A phenylalanine, set among leucines and isoleucines and bordered by charged side chains, marks the site on this target, a helix-turn-helix transcriptional regulator from Flavobacteriaceae. The binder is an 81-residue minibinder. All structures and binding outcomes here are computed estimates, and none has been measured.

Target sequence: MGRLDKDDIILNQKIALRLRKLREEIEPIQAKFAKKNHIDRQILSRWENSNNKRGVSIHTIRRFCKLINISLTDFFDDELFR

Starting binder: QPLSERERRELARDMARRYARDLVANPEEYDALYGPEDEELGYHFYHPDEEFAELGFTNFEVAAAFGAAARLERRERERAQ

Predicted complex (target, then binder):
């Protein structure tokens, strides 16, 4: 059961939206956030891309959470996952 | 006796709490399980551990369980004050 279905695609898009939401709360300008945190802007843009059906791995989410100093579980404490 | 819906949600929440802790504590172990090949094959965070899949949790249920774990942990911190 490792294949993506429609619900998994929607969930992946919600994760990208959550990531964007959290980044915007800290710094609304994506390029400025990337520079401050020493991350390639193209990589950050891929993470925030809600049109990406495959989404990002849990490891990418963990890395992002570490960058902004929240817990992995806090990432999912949002209306998008209720 | 099968688990009630509430018991099932609490199980997923407790599993998510343990998984999040283990992932942070042992990043290389989990990176080895879910490296670049897994991303190309479509194995994303929602099946980071076969245990969730073996118990029949959907990927959305796992994501929701992580959120529930966060809320539980926050309530525990408030109570400990």
């Amino acid at each position: 059961m490792g294949r993506l279905d429609k619900d998994d695609i929607i969930l992946n898009q919600k994760i990208a939206l959550r990531l964007r939401k959290l980044r915007e709360e800290i710094e609304p300008i994506q390029a400025k956030f990337a520079k401050k945190n020493h991350i390639d802007r193209q990589i950050l843009s891929r993470w925030e891309n809600s049109n990406n059906k495959r989404g990002v791995s849990i490891h990418t989410i963990r890395r992002f959470c570490k960058l902004i100093n929240i817990s992995l579980t806090d990432f999912f404490d949002d209306e998008l996952f209720r | 006796q099968p688990l009630s819906e509430r018991e099932r949600r609490e199980l997923a929440r407790d599993m998510a709490r343990r998984y999040a802790r283990d992932l942070v504590a042992n990043p290389e172990e989990y990176d080895a399980l879910y490296g670049p090949e897994d991303e190309e094959l479509g194995y994303h965070f929602y099946h980071p551990d076969e245990e969730f899949a073996e118990l029949g949790f959907t990927n959305f249920e796992v994501a929701a369980a992580f959120g529930a774990a966060a809320r539980l942990e926050r309530r525990e911190r408030e109570r400990a004050q």

That phenylalanine is the target's Phe76, contacted at the start by the binder's Phe45, Ala63 and Phe66. Each step mutates the current lead, initially the starting binder, and is compared with it.

## Step 1: positions 31, 69 and 71

What do D31L, A69N and R71N do together? The variant is a far poorer predicted binder, with no reliable pose. In the current lead, Asp31 in helix 2 hydrogen-bonds to the target's His59 and pairs with its Arg62. In helix 5, Ala69 rests on the target's Thr73, and Arg71 pairs with Asp77 while lying near the like-charged Arg82. Removing two salt bridges is a plausible cause, though no mutation is isolated.

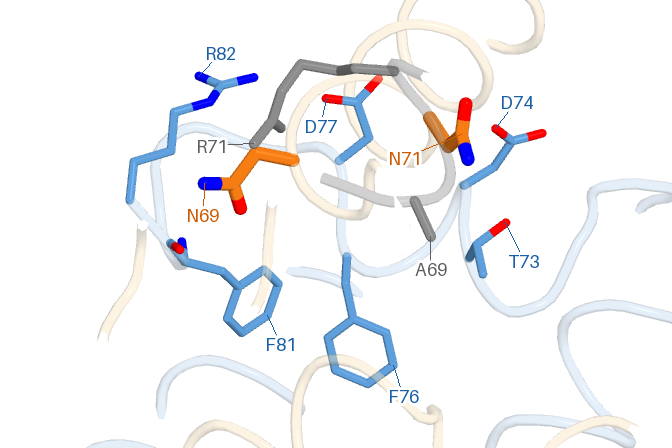
R71N and A69N laid onto the earlier pose near target Thr73, Asp77 and Arg82, with old side chains gray, new ones orange and target residues blue. The close-ups each come from a single predicted structure, whose polar contacts are dashed; the text goes by what most predictions agree on, which may be fewer bonds.

## Step 2: positions 20, 45 and 48

How does the binder fare with A20G, F45W and P48A? The modelled interaction gets much weaker. Gly20 in helix 1 loses alanine's contact with the target's Leu72. Phe45, in a loop, lay against the target's Leu11, Ile15, Ile61 and Phe76, whereas tryptophan reaches only Ile58 and Phe76. Ala48 gains a contact with Ile58 that proline lacked. Poorer coverage of this hydrophobic patch may outweigh the gains.

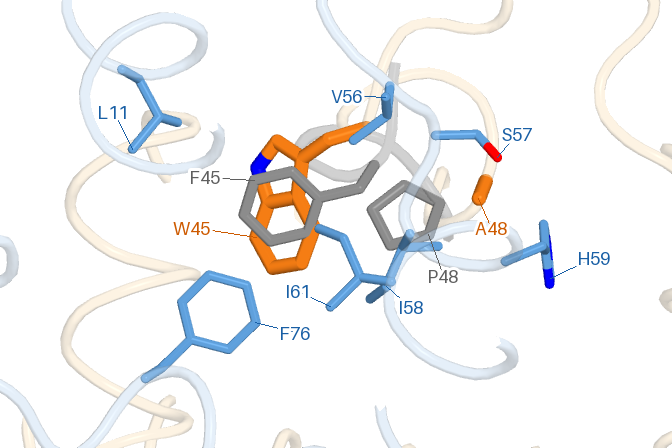
F45W and P48A near target Leu11, Ile58, Ile61 and Phe76.

## Step 3: positions 44, 57 and 60

What follows from H44E, F57V and F60E? The design underperforms badly in silico and cannot be placed with confidence. The loop residue His44 only grazed the target, and Phe57 had no consistent contact, but Phe60 in helix 5 lay on the target's Phe81. A charge probably suits that aromatic neighbour poorly, although the other mutations could contribute.

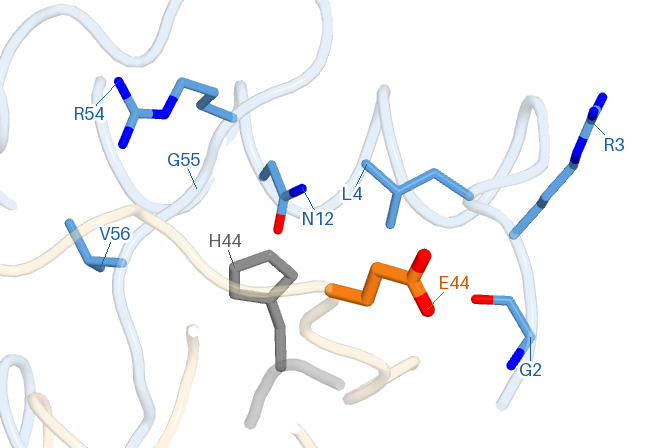
H44E near target Arg54, Gly55 and Val56.

## Step 4: positions 45, 48 and 73

Where do F45Q, P48K and E73P lead? They are predicted to be very harmful, leaving no dependable pose. Glutamine puts a polar amide where Phe45 covered the hydrophobic patch. Pro48 and Glu73 had little or no target contact, but a proline at 73 could distort helix 5, so either packing or folding may be at fault.

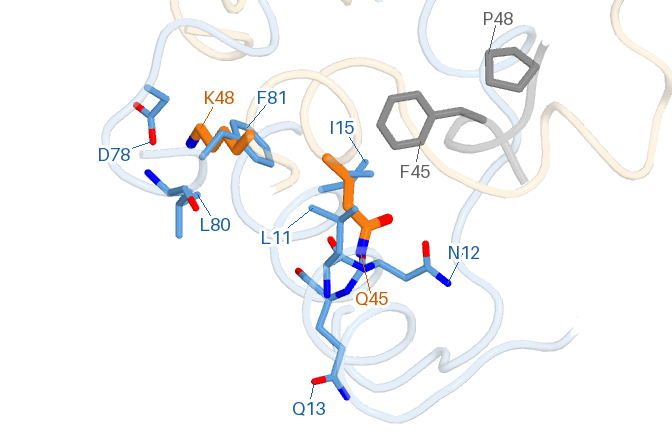
F45Q and P48K laid onto the earlier pose near target Leu11, Ile15 and Phe81.

## Step 5: positions 23, 45 and 60

What about the hydrophobic exchanges L23F, F45L and F60M? The result is inferior by the score, and the pose shifts. Phe23 in helix 1 keeps leucine's contacts with the target's Ile58 and Arg62 and adds His59 and Leu72. Met60 trades the target's Phe81 for Leu11. Leu45 touches only Ile58, abandoning the patch that phenylalanine covered, which may be the main cost.

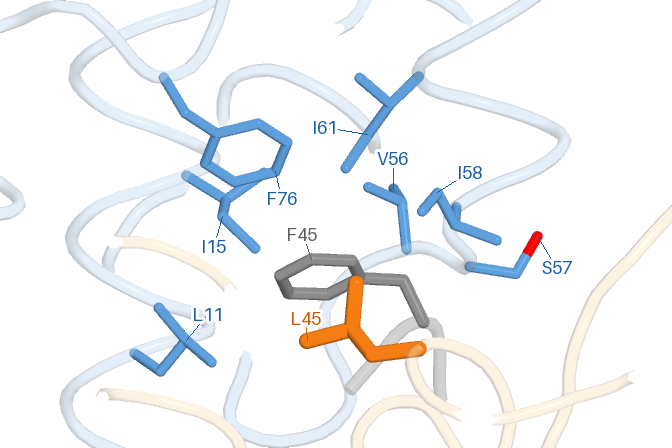
F45L near target Leu11, Ile15, Ile58 and Phe76.

## Step 6: position 39

Does shortening an acid with E39D matter? It gives a better predicted binder, which becomes the current lead. Glu39 in helix 3 only brushed the target's Ser57 and Thr60, while aspartate sits against Trp47. Elsewhere, the binder's Asp31 gains a salt bridge and Tyr34 a backbone hydrogen bond, both with the target's Arg63, and Phe66 reaches Ile58. The shorter side chain seems to let the wider interface settle.

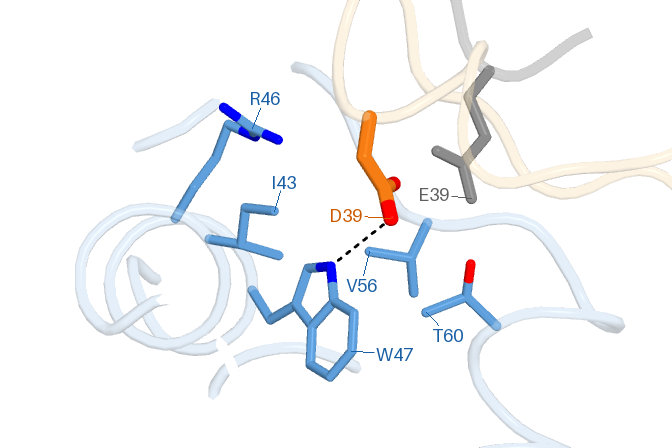
E39D, with the old binder laid onto the new pose, near target Arg46, Trp47 and Thr60.

## Step 7: positions 43, 69 and 70

What is the effect of Y43F, A69I and A70R? The modelled interaction weakens sharply, and no trustworthy pose emerges. The loop residue Tyr43 barely met the target's Arg54, and Ala69 barely met Thr73. Ala70 in helix 5 sat against the target's Thr73 and Asp77. Arginine might seem a natural partner for that acid, but it or the branched Ile69 may fit poorly here.

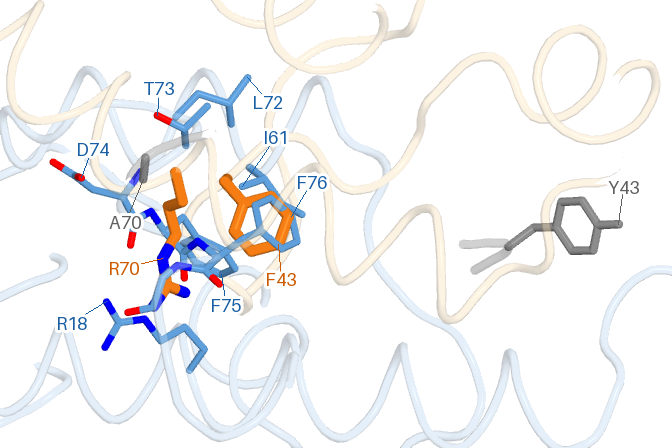
Y43F and A70R laid onto the earlier pose near target Thr73, Asp74 and Asp77.

## Step 8: positions 31, 41 and 73

How do D31N, L41F and E73R compare? They are far inferior by the score, with no reliable placement. Leu41 in helix 3 and Glu73 hardly touched the target, whereas Asp31 paired with both its Arg62 and Arg63. Neutral asparagine cannot form those salt bridges, which probably explains part of the loss.

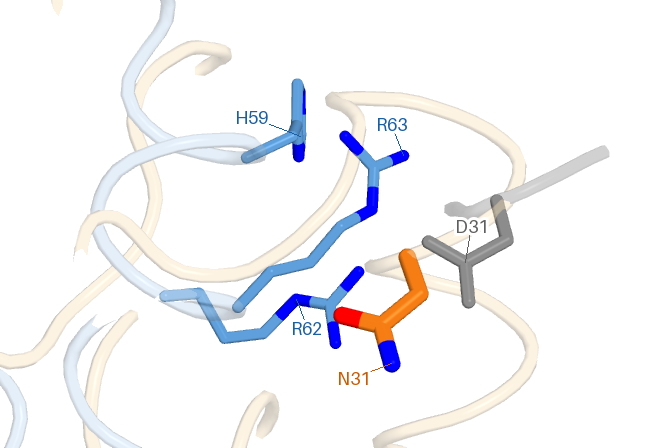
D31N laid onto the earlier pose near target His59, Arg62 and Arg63.

## Step 9: position 30

What happens when Y30F removes a hydroxyl? The variant underperforms in silico. Tyr30 in helix 2 lay against the target's His59, which phenylalanine scarcely reaches. The binder's Tyr34 also loses His59, Asp31 loses Arg63, and Phe66 loses Ile58. Tyrosine appears to help seat this region, though the contacts do not show how its hydroxyl contributes.

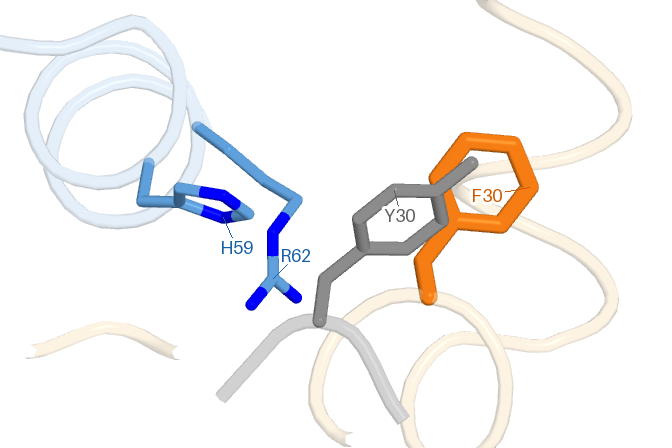
Y30F near target His59 and Arg62.

## Step 10: positions 19, 34 and 63

What comes of Y19F, Y34W and A63Q? This is a much poorer predicted binder, without a confident pose. Tyr19 in helix 1 was marginal, but the loop residue Tyr34 contacted the target's His59 and Arg63, and Ala63 in helix 5 rested on Phe76. Tryptophan and glutamine both add bulk at existing contacts, so crowding is a reasonable guess.

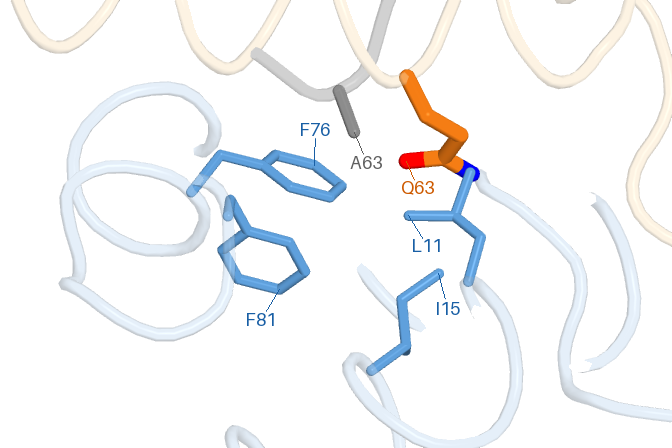
A63Q near target Leu11, Ile15, Phe76 and Phe81.

## Step 11: positions 24, 46 and 70

How does the interface respond to V24E, Y46F and A70E? The modelled interaction gets stronger, and this variant becomes the current lead. The loop residue Tyr46 only skimmed the target's Ile58, but Phe46 lies against Leu11, Ile15, Ile58 and Phe76, a nonpolar setting that plausibly prefers a ring without a hydroxyl. Its neighbour Phe45 now sits by the target's Asn12 and forms a backbone-to-backbone hydrogen bond with Ser57.

In helix 1, Glu24 hydrogen-bonds to the backbone of the target's Leu72, which valine hardly touched. Glu70 keeps alanine's contacts and adds hydrogen bonds to the target's Ser71 and Thr73, despite the nearby like charge of Asp74. The three mutations share the credit.

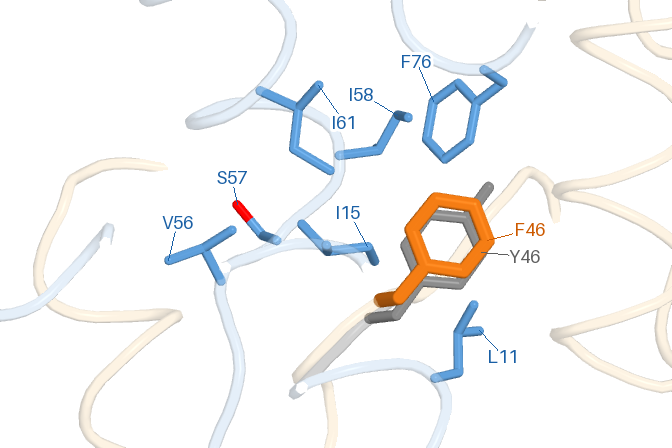
Y46F near target Leu11, Ile15, Ile58 and Phe76.

## Step 12: position 31

What does D31N do alone? It is predicted to be harmful. Aspartate's salt bridges to the target's Arg62 and Arg63 dwindle to glancing contacts, and the backbone hydrogen bonds of the binder's Tyr34 and Phe45 disappear. Because the two side chains are similar in size, the negative charge is probably what matters.

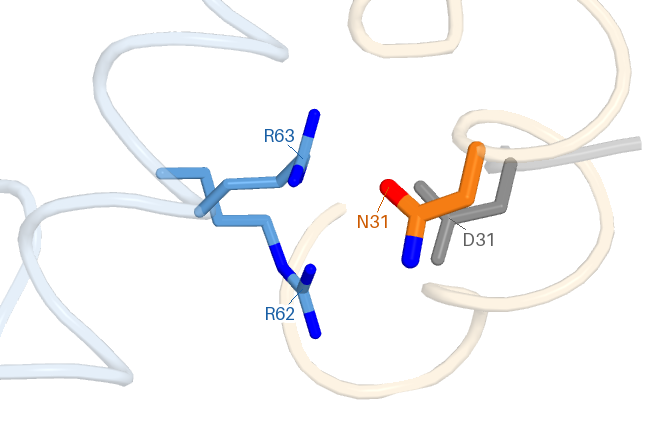
D31N near target Arg62 and Arg63.

## Step 13: position 66

How does F66S change things? The design becomes a far poorer predicted binder with no dependable pose. Phe66 in helix 5 spanned the target's Ile58 and Phe76. Small, polar serine presumably leaves that hydrophobic surface uncovered.

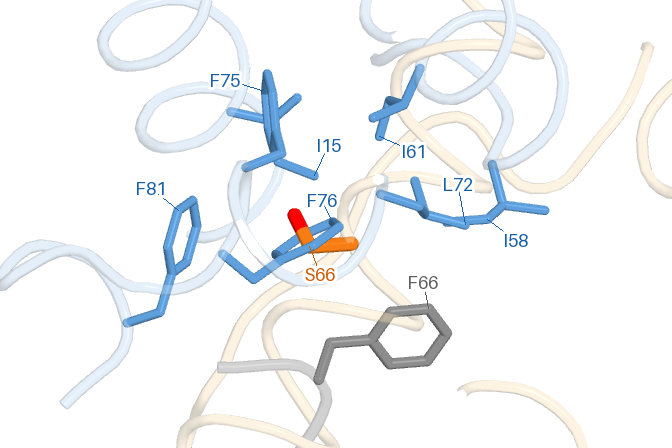
F66S laid onto the earlier pose near target Ile58, Leu72 and Phe76.

## Step 14: position 63

What does A63R bring? It underperforms severely in silico, and the binder's placement becomes uncertain. Alanine's methyl group sat against the target's Phe76. Together with the glutamine in step 10, this suggests a tight, nonpolar spot unsuited to long polar side chains.

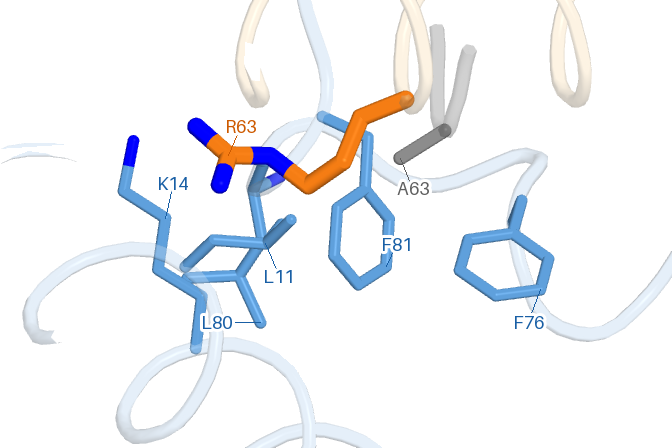
A63R laid onto the earlier pose near target Leu11, Phe76 and Phe81.

## Step 15: positions 40, 45 and 70

What is the net effect of E40R, F45E and E70A? They are predicted to be roughly harmless, and the current lead stays. In helix 3, Arg40 gives up glutamate's salt bridge to the target's Arg46 and backbone bond to Arg54, touching Ile43 instead. Ala70 loses the hydrogen bonds to Ser71 and Thr73. Glu45 leaves the target's Asn12 and Ser57, but contacts Leu4 and pairs with Arg54.

Gains and losses may cancel. Position 45 probably tolerates a charge now because Phe46 covers the hydrophobic patch.

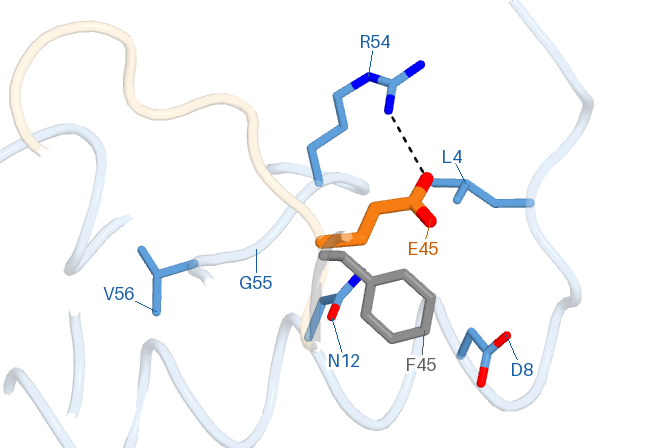
F45E near target Leu4, Asn12 and Arg54.

## Step 16: position 60

What does F60M do by itself? The modelled interaction is essentially unchanged, so the mutation is not kept. Methionine exchanges the target's Phe81 for Leu11 and Lys14, apparently an even trade. This hints that the other mutations caused the loss in step 5, though the lead was different then.

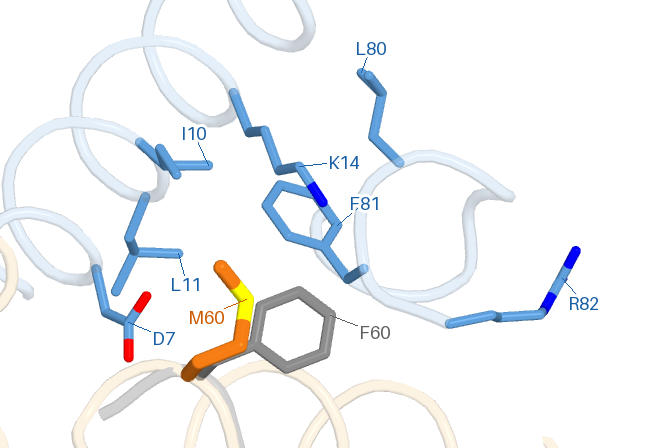
F60M near target Leu11, Lys14 and Phe81.

## Step 17: position 66

How does the smaller ring of F66H fare? It is far inferior by the score and yields no reliable pose. Histidine is aromatic but more polar than the phenylalanine that lay on the target's Ile58 and Phe76. As with serine, the likely problem is lost hydrophobic surface.

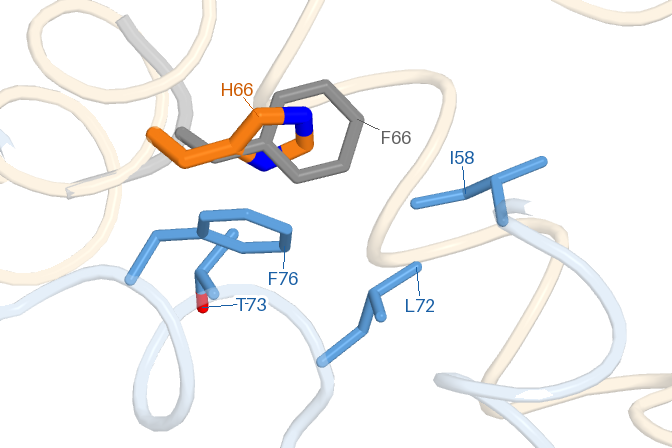
F66H laid onto the earlier pose near target Ile58, Leu72 and Phe76.

## What this target wants

The best design is the lead from step 11, carrying V24E, E39D, Y46F and A70E. It is a far better predicted binder than the start, with a confidently modelled interface.

Final binder: QPLSERERRELARDMARRYARDLEANPEEYDALYGPEDDELGYHFFHPDEEFAELGFTNFEVAAAFGAAERLERRERERAQ

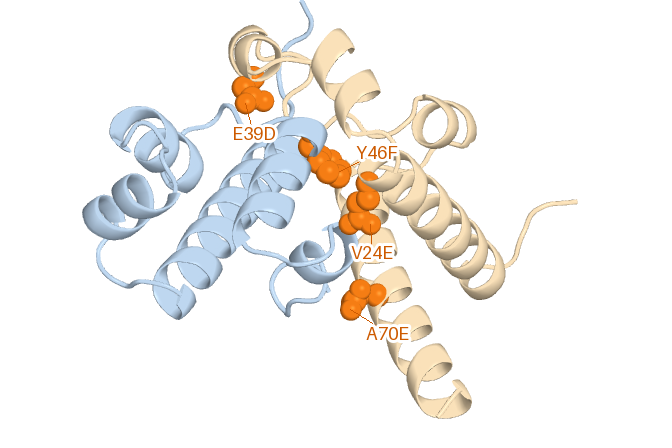
The final complex, with the target pale blue, the binder pale orange and side chains that differ from the start as orange spheres.

The predictions favor a hydrophobic centre around the target's Phe76, with phenylalanines at binder positions 46 and 66 and a small alanine at 63. Position 60 accepts phenylalanine or methionine, and position 45 appears more permissive once Phe46 covers the patch.

At the rim, they favor a negative charge at 31 facing the target's Arg62 and Arg63, tyrosine at 30 against His59, and the short Asp39, which in the final model hydrogen-bonds to Ser57 and Thr60. The binder's Glu24 and Glu70 add hydrogen bonds, and its Arg71 and Arg74 pair with the target's Asp77, though their individual worth is untested.

The changes to avoid, according to the predictions, are neutralizing position 31, removing the hydroxyl at 30, putting a long polar side chain at 63, and replacing Phe66 with something smaller and more polar.